Biochemist: The target is a DUF1273 domain-containing protein from Bacillota.

Its sequence is: MRKDITEYKMATITGRQLKIEQTELPENIRRVAFTGHRDLKKYPDFSALKLYEAAEKCILRGAKEFYCGMARGFDLLAGECVLSLKKLYPDIKLVAYIPFETQYETMTDEEIARYMHLKDCADPLLSETFFDSYVRWCMTYRDDRLVEKADVLIAFLREEKGGTAYTVKKFLRKKGDAVLYV

The starting minibinder is: QPYYYSPELLFDPLIIYKQMERQGDPGAPELKELAEYFQNTLFNSDDPEKKEEALQEVLEVIEANQ

The predicted pose of the binder on its target:
Amino acid sequence: MRKDITEYKMATITGRQLKIEQTELPENIRRVAFTGHRDLKKYPDFSALKLYEAAEKCILRGAKEFYCGMARGFDLLAGECVLSLKKLYPDIKLVAYIPFETQYETMTDEEIARYMHLKDCADPLLSETFFDSYVRWCMTYRDDRLVEKADVLIAFLREEKGGTAYTVKKFLRKKGDAVLYV
Amino acid sequence: QPYYYSPELLFDPLIIYKQMERQGDPGAPELKELAEYFQNTLFNSDDPEKKEEALQEVLEVIEANQ
Repeated sequence: MRKDITEYKMATITGRQLKIEQTELPENIRRVAFTGHRDLKKYPDFSALKLYEAAEKCILRGAKEFYCGMARGFDLLAGECVLSLKKLYPDIKLVAYIPFETQYETMTDEEIARYMHLKDCADPLLSETFFDSYVRWCMTYRDDRLVEKADVLIAFLREEKGGTAYTVKKFLRKKGDAVLYV
Repeated sequence: QPYYYSPELLFDPLIIYKQMERQGDPGAPELKELAEYFQNTLFNSDDPEKKEEALQEVLEVIEANQ
């Protein structure tokens, strides 16, 4: 029942008919990107198990690089999932795509500690900070870079508008239908 | 330095669960339930003592499976 509601909502949000349960993944995956909402308290149906399973599925199909936008909420959990999986799959890399240097400035102390830990553990050669300070388009610029890099997108999508919906819609238009909805 | 605010520990017991599941270990369902209980407690409880108790239970399982 809840699964059926999620499929309907995601199809409505993206404006496309999606076969979430039967989404085909490429046999050879290299790069995965994450996208999801910043305020997880609004969405009590978040499942760490589903996130873990989606990421591990990609790893078992060859994924090595996991691109994280480093926003509060889903992004921080996604990065932490990658660090945990790295204990089993040491060759995978967390890649931090930071829209501007002080992205963390509005986070709580706990969130900043998590953010800084993830940043310290992220691959320094692949990771990027795109702007020195906030500019109006920095989030969209970062999201576009995630879409460009990703072979597969792991998405925590529950709203028709916002950055998550933008990123998913752009990926579907530009890259294809390899989206894992968690 | 209690671990009840460390979300990395949200995923570590899931790794153990999936390994047990693949091996057909009959303990896998109980570990899954513990991991889900810990996630729910961490995200939804306001009681720090309850969070600490759930964390200790998860840590004991992690140590027992190392």

Structural biologist: Every structure and binding outcome here is predicted rather than measured.

Biochemist: What happens with Leu10Phe, Phe11Leu and Ile15Gln, in the binder's first helix?

Structural biologist: Together they bring a large predicted loss. Originally, Leu10 touches target Ala48, Phe11 nestles among target residues including Leu51, Leu77 and Cys81, and Ile15 meets target Tyr52 and Ser84. The candidate cannot be placed reliably, perhaps because this hydrophobic fit is disrupted.

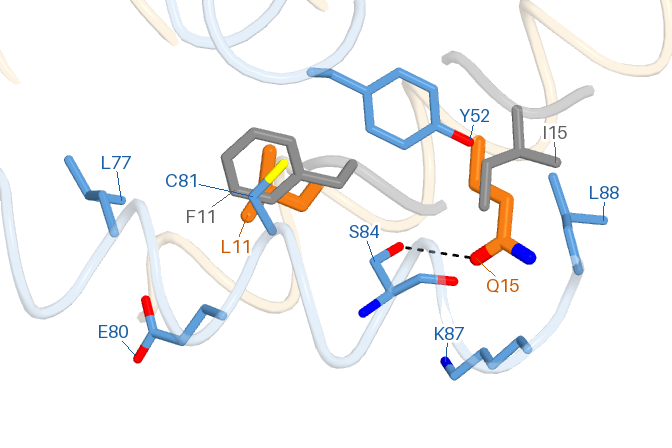
Binder changes Phe11Leu and Ile15Gln, with old side chains gray, new ones orange, and target residues including Tyr52, Leu77 and Cys81 blue. Dashes in these pictures mark polar contacts in a single prediction; the description keeps to bonds found in a majority of the models.

Biochemist: And Ile15Asp alone?

Structural biologist: It comes out far behind the starting design in the prediction, with no dependable binding arrangement. Burying a charge where isoleucine lies against target Tyr52 is probably costly.

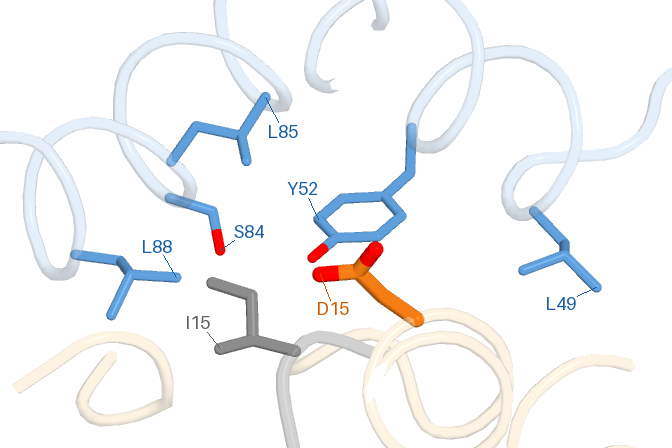
Binder Ile15Asp overlaid on the earlier pose, with target Tyr52, Ser84 and Leu88.

Biochemist: What about Tyr5Phe, early in that helix?

Structural biologist: It is predicted to be harmless, but no improvement, so the starting design stays. Tyrosine only grazes target Glu110 and phenylalanine makes no lasting contact, suggesting the hydroxyl matters little in this design.

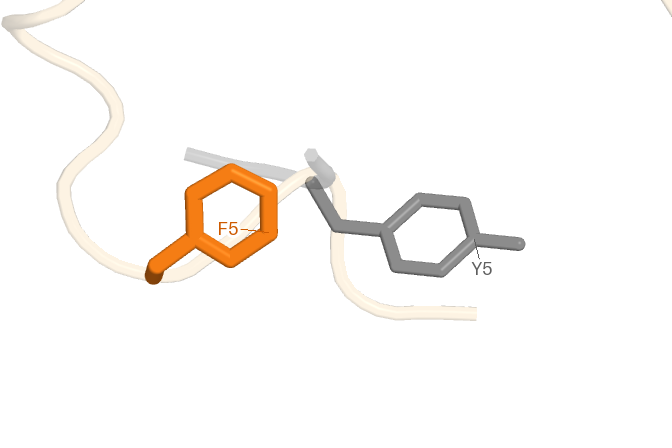
Binder Tyr5Phe, with the old binder overlaid on the new pose and no target residue close enough to draw.

Biochemist: How does Leu14Ile fare?

Structural biologist: It gives a predicted gain and is carried forward. Both side chains reach from the first helix to target Ala48, Leu49 and Tyr52, so branching nearer the backbone may simply fit better. Nearby, binder Phe11 trades target Leu51 for Tyr52, and binder Asp12 loses its hydrogen bond to target Ser84.

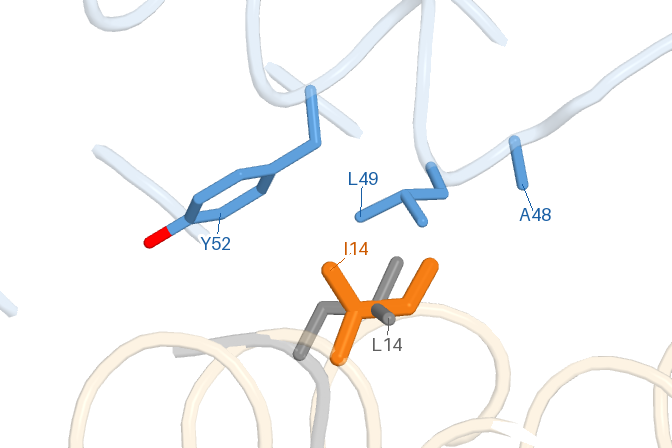
Binder Leu14Ile with target Ala48, Leu49 and Tyr52.

Biochemist: What does Pro7Glu do on that background?

Structural biologist: It is predicted to be very harmful. Proline rests against target Glu80 and Arg114, whereas glutamate touches target Leu77 and forms a salt bridge with that arginine. However, binder Leu10 loses target Ala48, and binder Phe11 shifts partners. The new charge pair may not repay the disturbed packing.

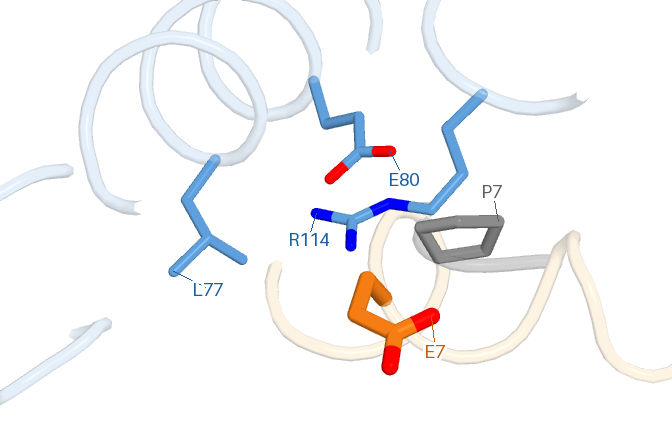
Binder Pro7Glu with target Leu77, Glu80 and Arg114.

Biochemist: And Tyr17Ile in the first helix, with Lys32Val in the second?

Structural biologist: The predicted loss is large. Tyr17 lies against target Leu49, which Lys32 just brushes, and neither replacement keeps a steady contact. The shorter side chains probably leave that leucine less covered.

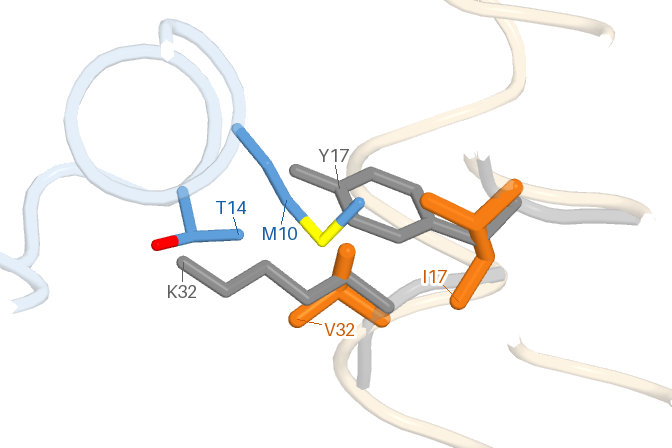
Binder Lys32Val and Tyr17Ile, with the old binder overlaid on the new pose and target Met10 and Thr14 drawn.

Biochemist: What about Arg22Asp with Phe43Leu?

Structural biologist: That pair falls far behind the best design so far in the prediction. Arg22Asp removes the first helix's salt bridge to target Glu56. In the second helix, Leu43 still touches target Phe46 and Leu77, but lacks an aromatic face. Either change could be responsible.

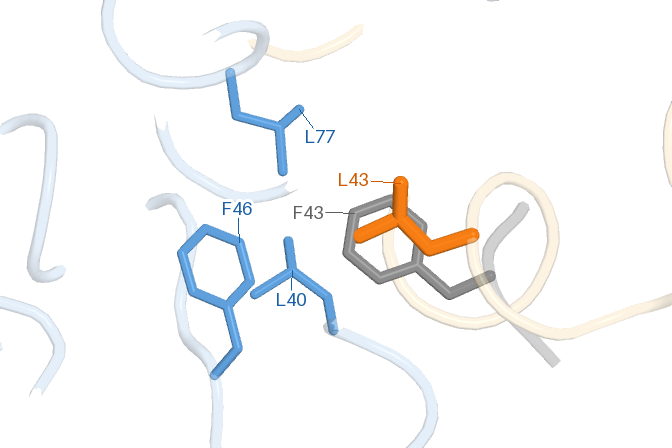
Binder Phe43Leu with target Leu40, Phe46 and Leu77.

Biochemist: And Arg22Asp with Asn40Tyr and Asn44Met?

Structural biologist: This candidate comes out ahead in the prediction, and all three changes are kept. Neither second-helix asparagine holds a target contact, nor does Tyr40, but Met44 reaches target Lys41 and Pro44. That added packing plausibly outweighs the lost salt bridge. It also casts suspicion on Phe43Leu in the previous candidate, without isolating it.

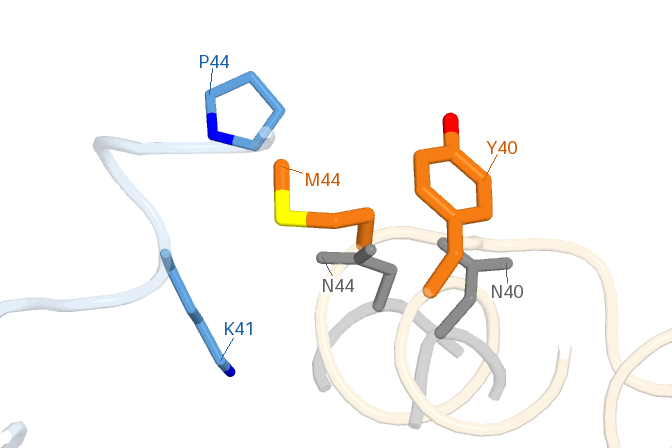
Binder Asn44Met and Asn40Tyr with target Lys41 and Pro44.

Biochemist: How do Tyr5Ile and Gln39Met do?

Structural biologist: They are predicted to be harmful. In the best design so far, Tyr5 hydrogen-bonds to target Glu80 and touches target Arg114, while Gln39, in the second helix, hydrogen-bonds to the target backbone at Phe46 and Ala48. Ile5 loses contact, Met39 only leans on target Ala48, and the binder shifts. Those hydrogen bonds may help position it.

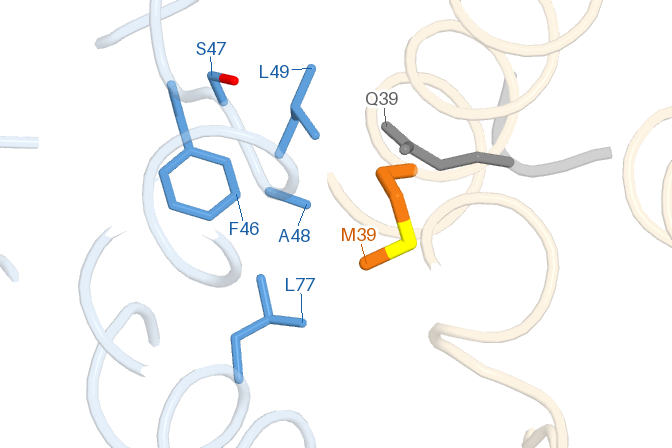
Binder Gln39Met with target Phe46, Ser47 and Ala48.

Biochemist: What about Leu10Glu with the reversal Ile14Leu?

Structural biologist: A large predicted loss follows, and no convincing complex emerges. The reversal undoes an earlier gain, while Leu10Glu puts a charge where leucine meets target Ala48, probably a poor match for its methyl group.

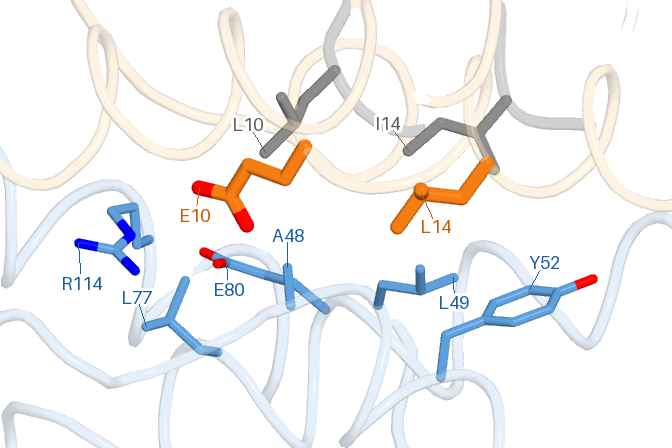
Binder Ile14Leu and Leu10Glu with target Ala48, Leu49, Tyr52 and Leu77.

Biochemist: And Phe11Tyr with Tyr17Glu?

Structural biologist: The prediction puts them far behind, with the binder's placement uncertain. Phe11 sits among target Ala48, Glu80, Cys81 and Ser84, where an extra hydroxyl may not fit. Glutamate may also cover target Leu49 less well than Tyr17 does.

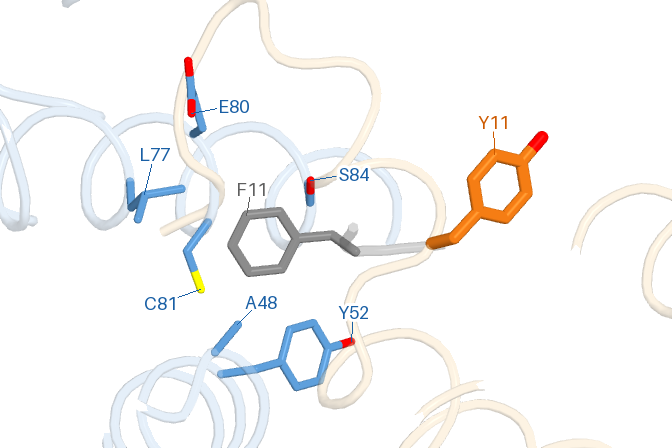
Binder Phe11Tyr overlaid on the earlier pose, with target Ala48, Glu80, Cys81 and Ser84.

Biochemist: What comes of Pro7Phe and Glu8Leu?

Structural biologist: They are predicted to be helpful, and both join the best design so far. Pro7 touches target Glu80, and Glu8 scarcely reaches target Lys87. Afterwards, Leu8 takes over target Glu80, Phe7 lies against target Glu110 and Arg114, and binder Tyr4 and Phe11 gain contacts too. The benefit may come from covering the carbon stretches of those charged side chains, though neither change is isolated.

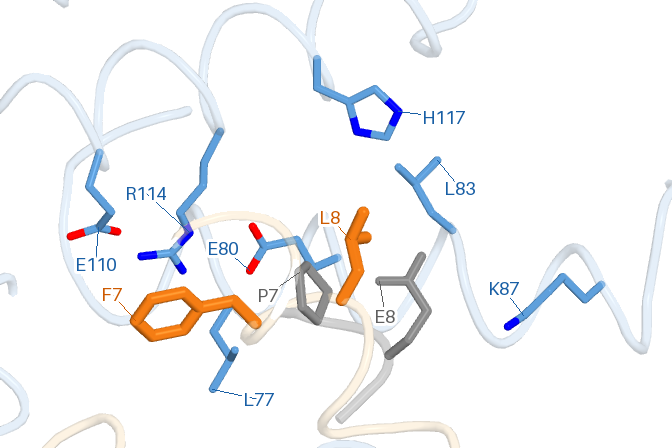
Binder Pro7Phe and Glu8Leu with target Glu80, Lys87, Glu110 and Arg114.

Biochemist: How about Gln1Ser, Gln19Arg and Leu42Gln?

Structural biologist: That is a predicted loss. These positions, at the chain's start and in the first and second helices, have no steady target contact before or after. Binder Phe11 loses target Leu77 and binder Phe43 gains target Phe46, but the contacts offer no clear explanation.

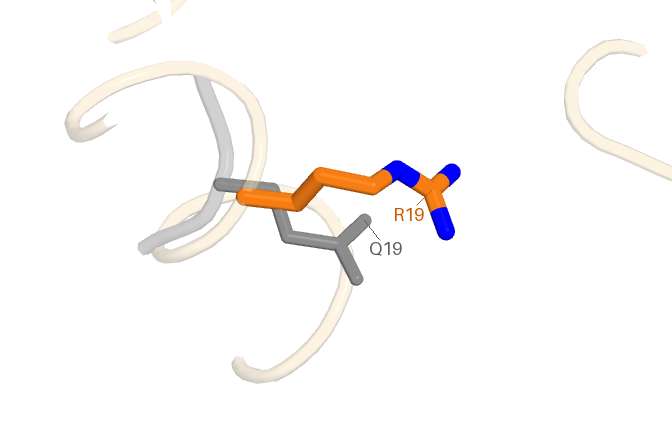
Binder Gln19Arg, with no target residue close enough to draw.

Biochemist: And Ile14Val?

Structural biologist: It lands far behind in the prediction. Valine keeps target Leu49 and Tyr52 but no longer reaches Ala48, and binder Phe11 loses target Leu77. Since leucine also trails isoleucine, this site seems to need both isoleucine's length and its shape.

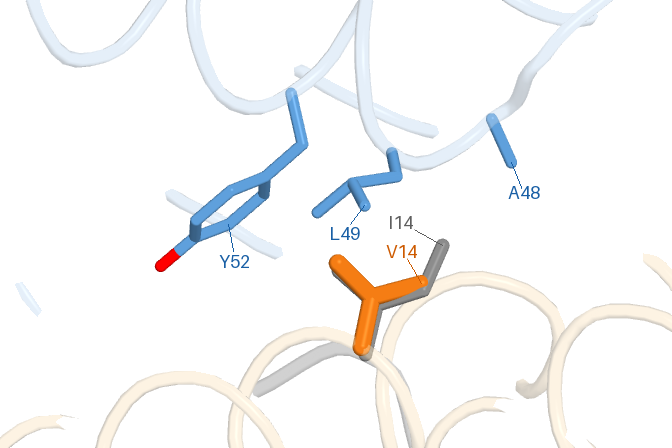
Binder Ile14Val with target Ala48, Leu49 and Tyr52.

Biochemist: What does Gln39Trp do?

Structural biologist: It is predicted to be strongly harmful. Tryptophan rests against target Phe46 and Ala48 without glutamine's hydrogen bonds to their backbone, and binder Phe11 again loses target Leu77. As the methionine candidate hints, bulk seems a poor substitute for those bonds.

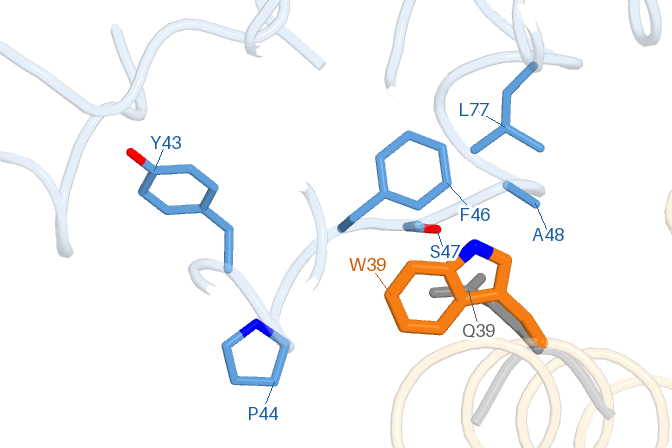
Binder Gln39Trp with target Phe46, Ser47 and Ala48.

Biochemist: And Gln23Ala, in the first helix?

Structural biologist: The prediction is essentially unchanged, and the change is not kept. Neither side chain engages the target steadily, which probably explains the indifference.

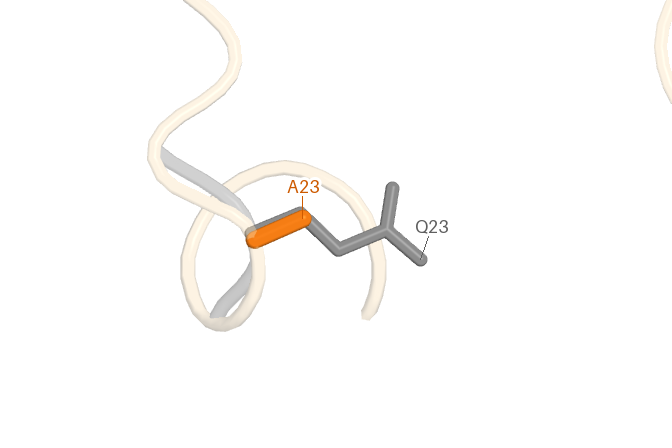
Binder Gln23Ala, with no target residue near enough to show.

Biochemist: What about Phe7Leu, Phe11Ile and Gln39Glu?

Structural biologist: They produce a large predicted loss, with no trustworthy pose. The binder gives up its ring against target Glu110 and Arg114, its ring among target Tyr52, Leu77 and Cys81, and the amide that bonds to the target backbone. Any of these could matter.

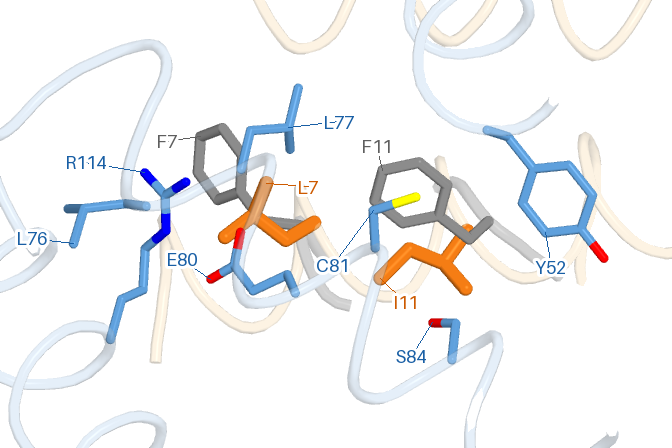
Binder Phe11Ile and Phe7Leu overlaid on the earlier pose, with target Tyr52, Leu77, Cys81 and Arg114.

Biochemist: How do Lys32Trp and Phe43Met fare?

Structural biologist: They come out far behind in the prediction. Trp32 retains the contact with target Leu49, though binder Tyr17 loses it, and binder Ile15 loses target Leu88. Met43 keeps target Leu40 and Leu77 and adds Phe46. Tryptophan may crowd binder Tyr17, or flexible methionine may fill the site less well than a ring.

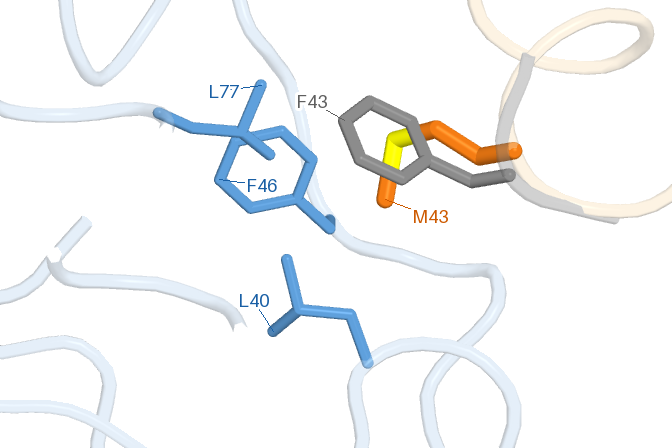
Binder Phe43Met, with the old binder overlaid on the new pose and target Leu40, Phe46 and Leu77 drawn.

Biochemist: Which design is best overall?

Structural biologist: The one carrying Pro7Phe, Glu8Leu, Leu14Ile, Arg22Asp, Asn40Tyr and Asn44Met. It is far ahead of the start in the prediction, with a confidently modelled interface.

Its sequence is: QPYYYSFLLLFDPIIIYKQMEDQGDPGAPELKELAEYFQYTLFMSDDPEKKEEALQEVLEVIEANQ

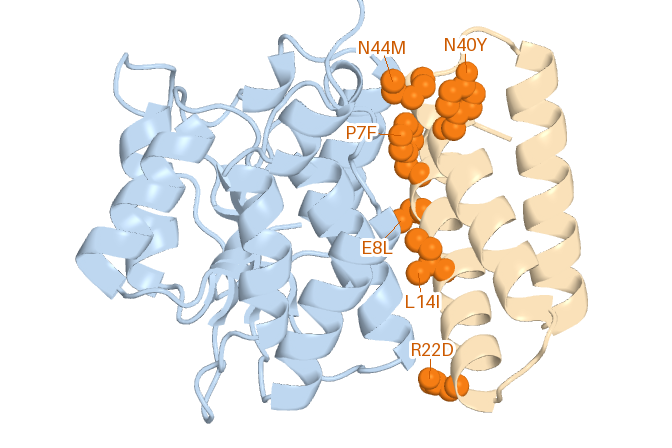
The whole final complex, with the target pale blue, the binder pale orange and side chains that differ from the start as orange spheres.

Biochemist: So what does this target want from a binder?

Structural biologist: The predictions favor a closely fitted hydrophobic face on the first helix: Leu10, Phe11, Ile14, Ile15 and Tyr17, covering the target around Ala48, Leu49, Tyr52 and Leu77. The binder's Phe7 and Leu8 together extend that face toward target Glu80, Glu110 and Arg114. Binder Asp12 and Lys18 form salt bridges with target Lys87 and Glu53, though no candidate tests them.

On the binder's second helix, the predictions favor Gln39 for hydrogen bonds to the target backbone, probably an aromatic ring at position 43, and possibly methionine at 44 for reach. They argue against charges on the hydrophobic face, a shorter side chain at 14, and trading the amide at 39 for bulk. A new salt bridge is no guarantee of a predicted gain when the surrounding packing is disturbed.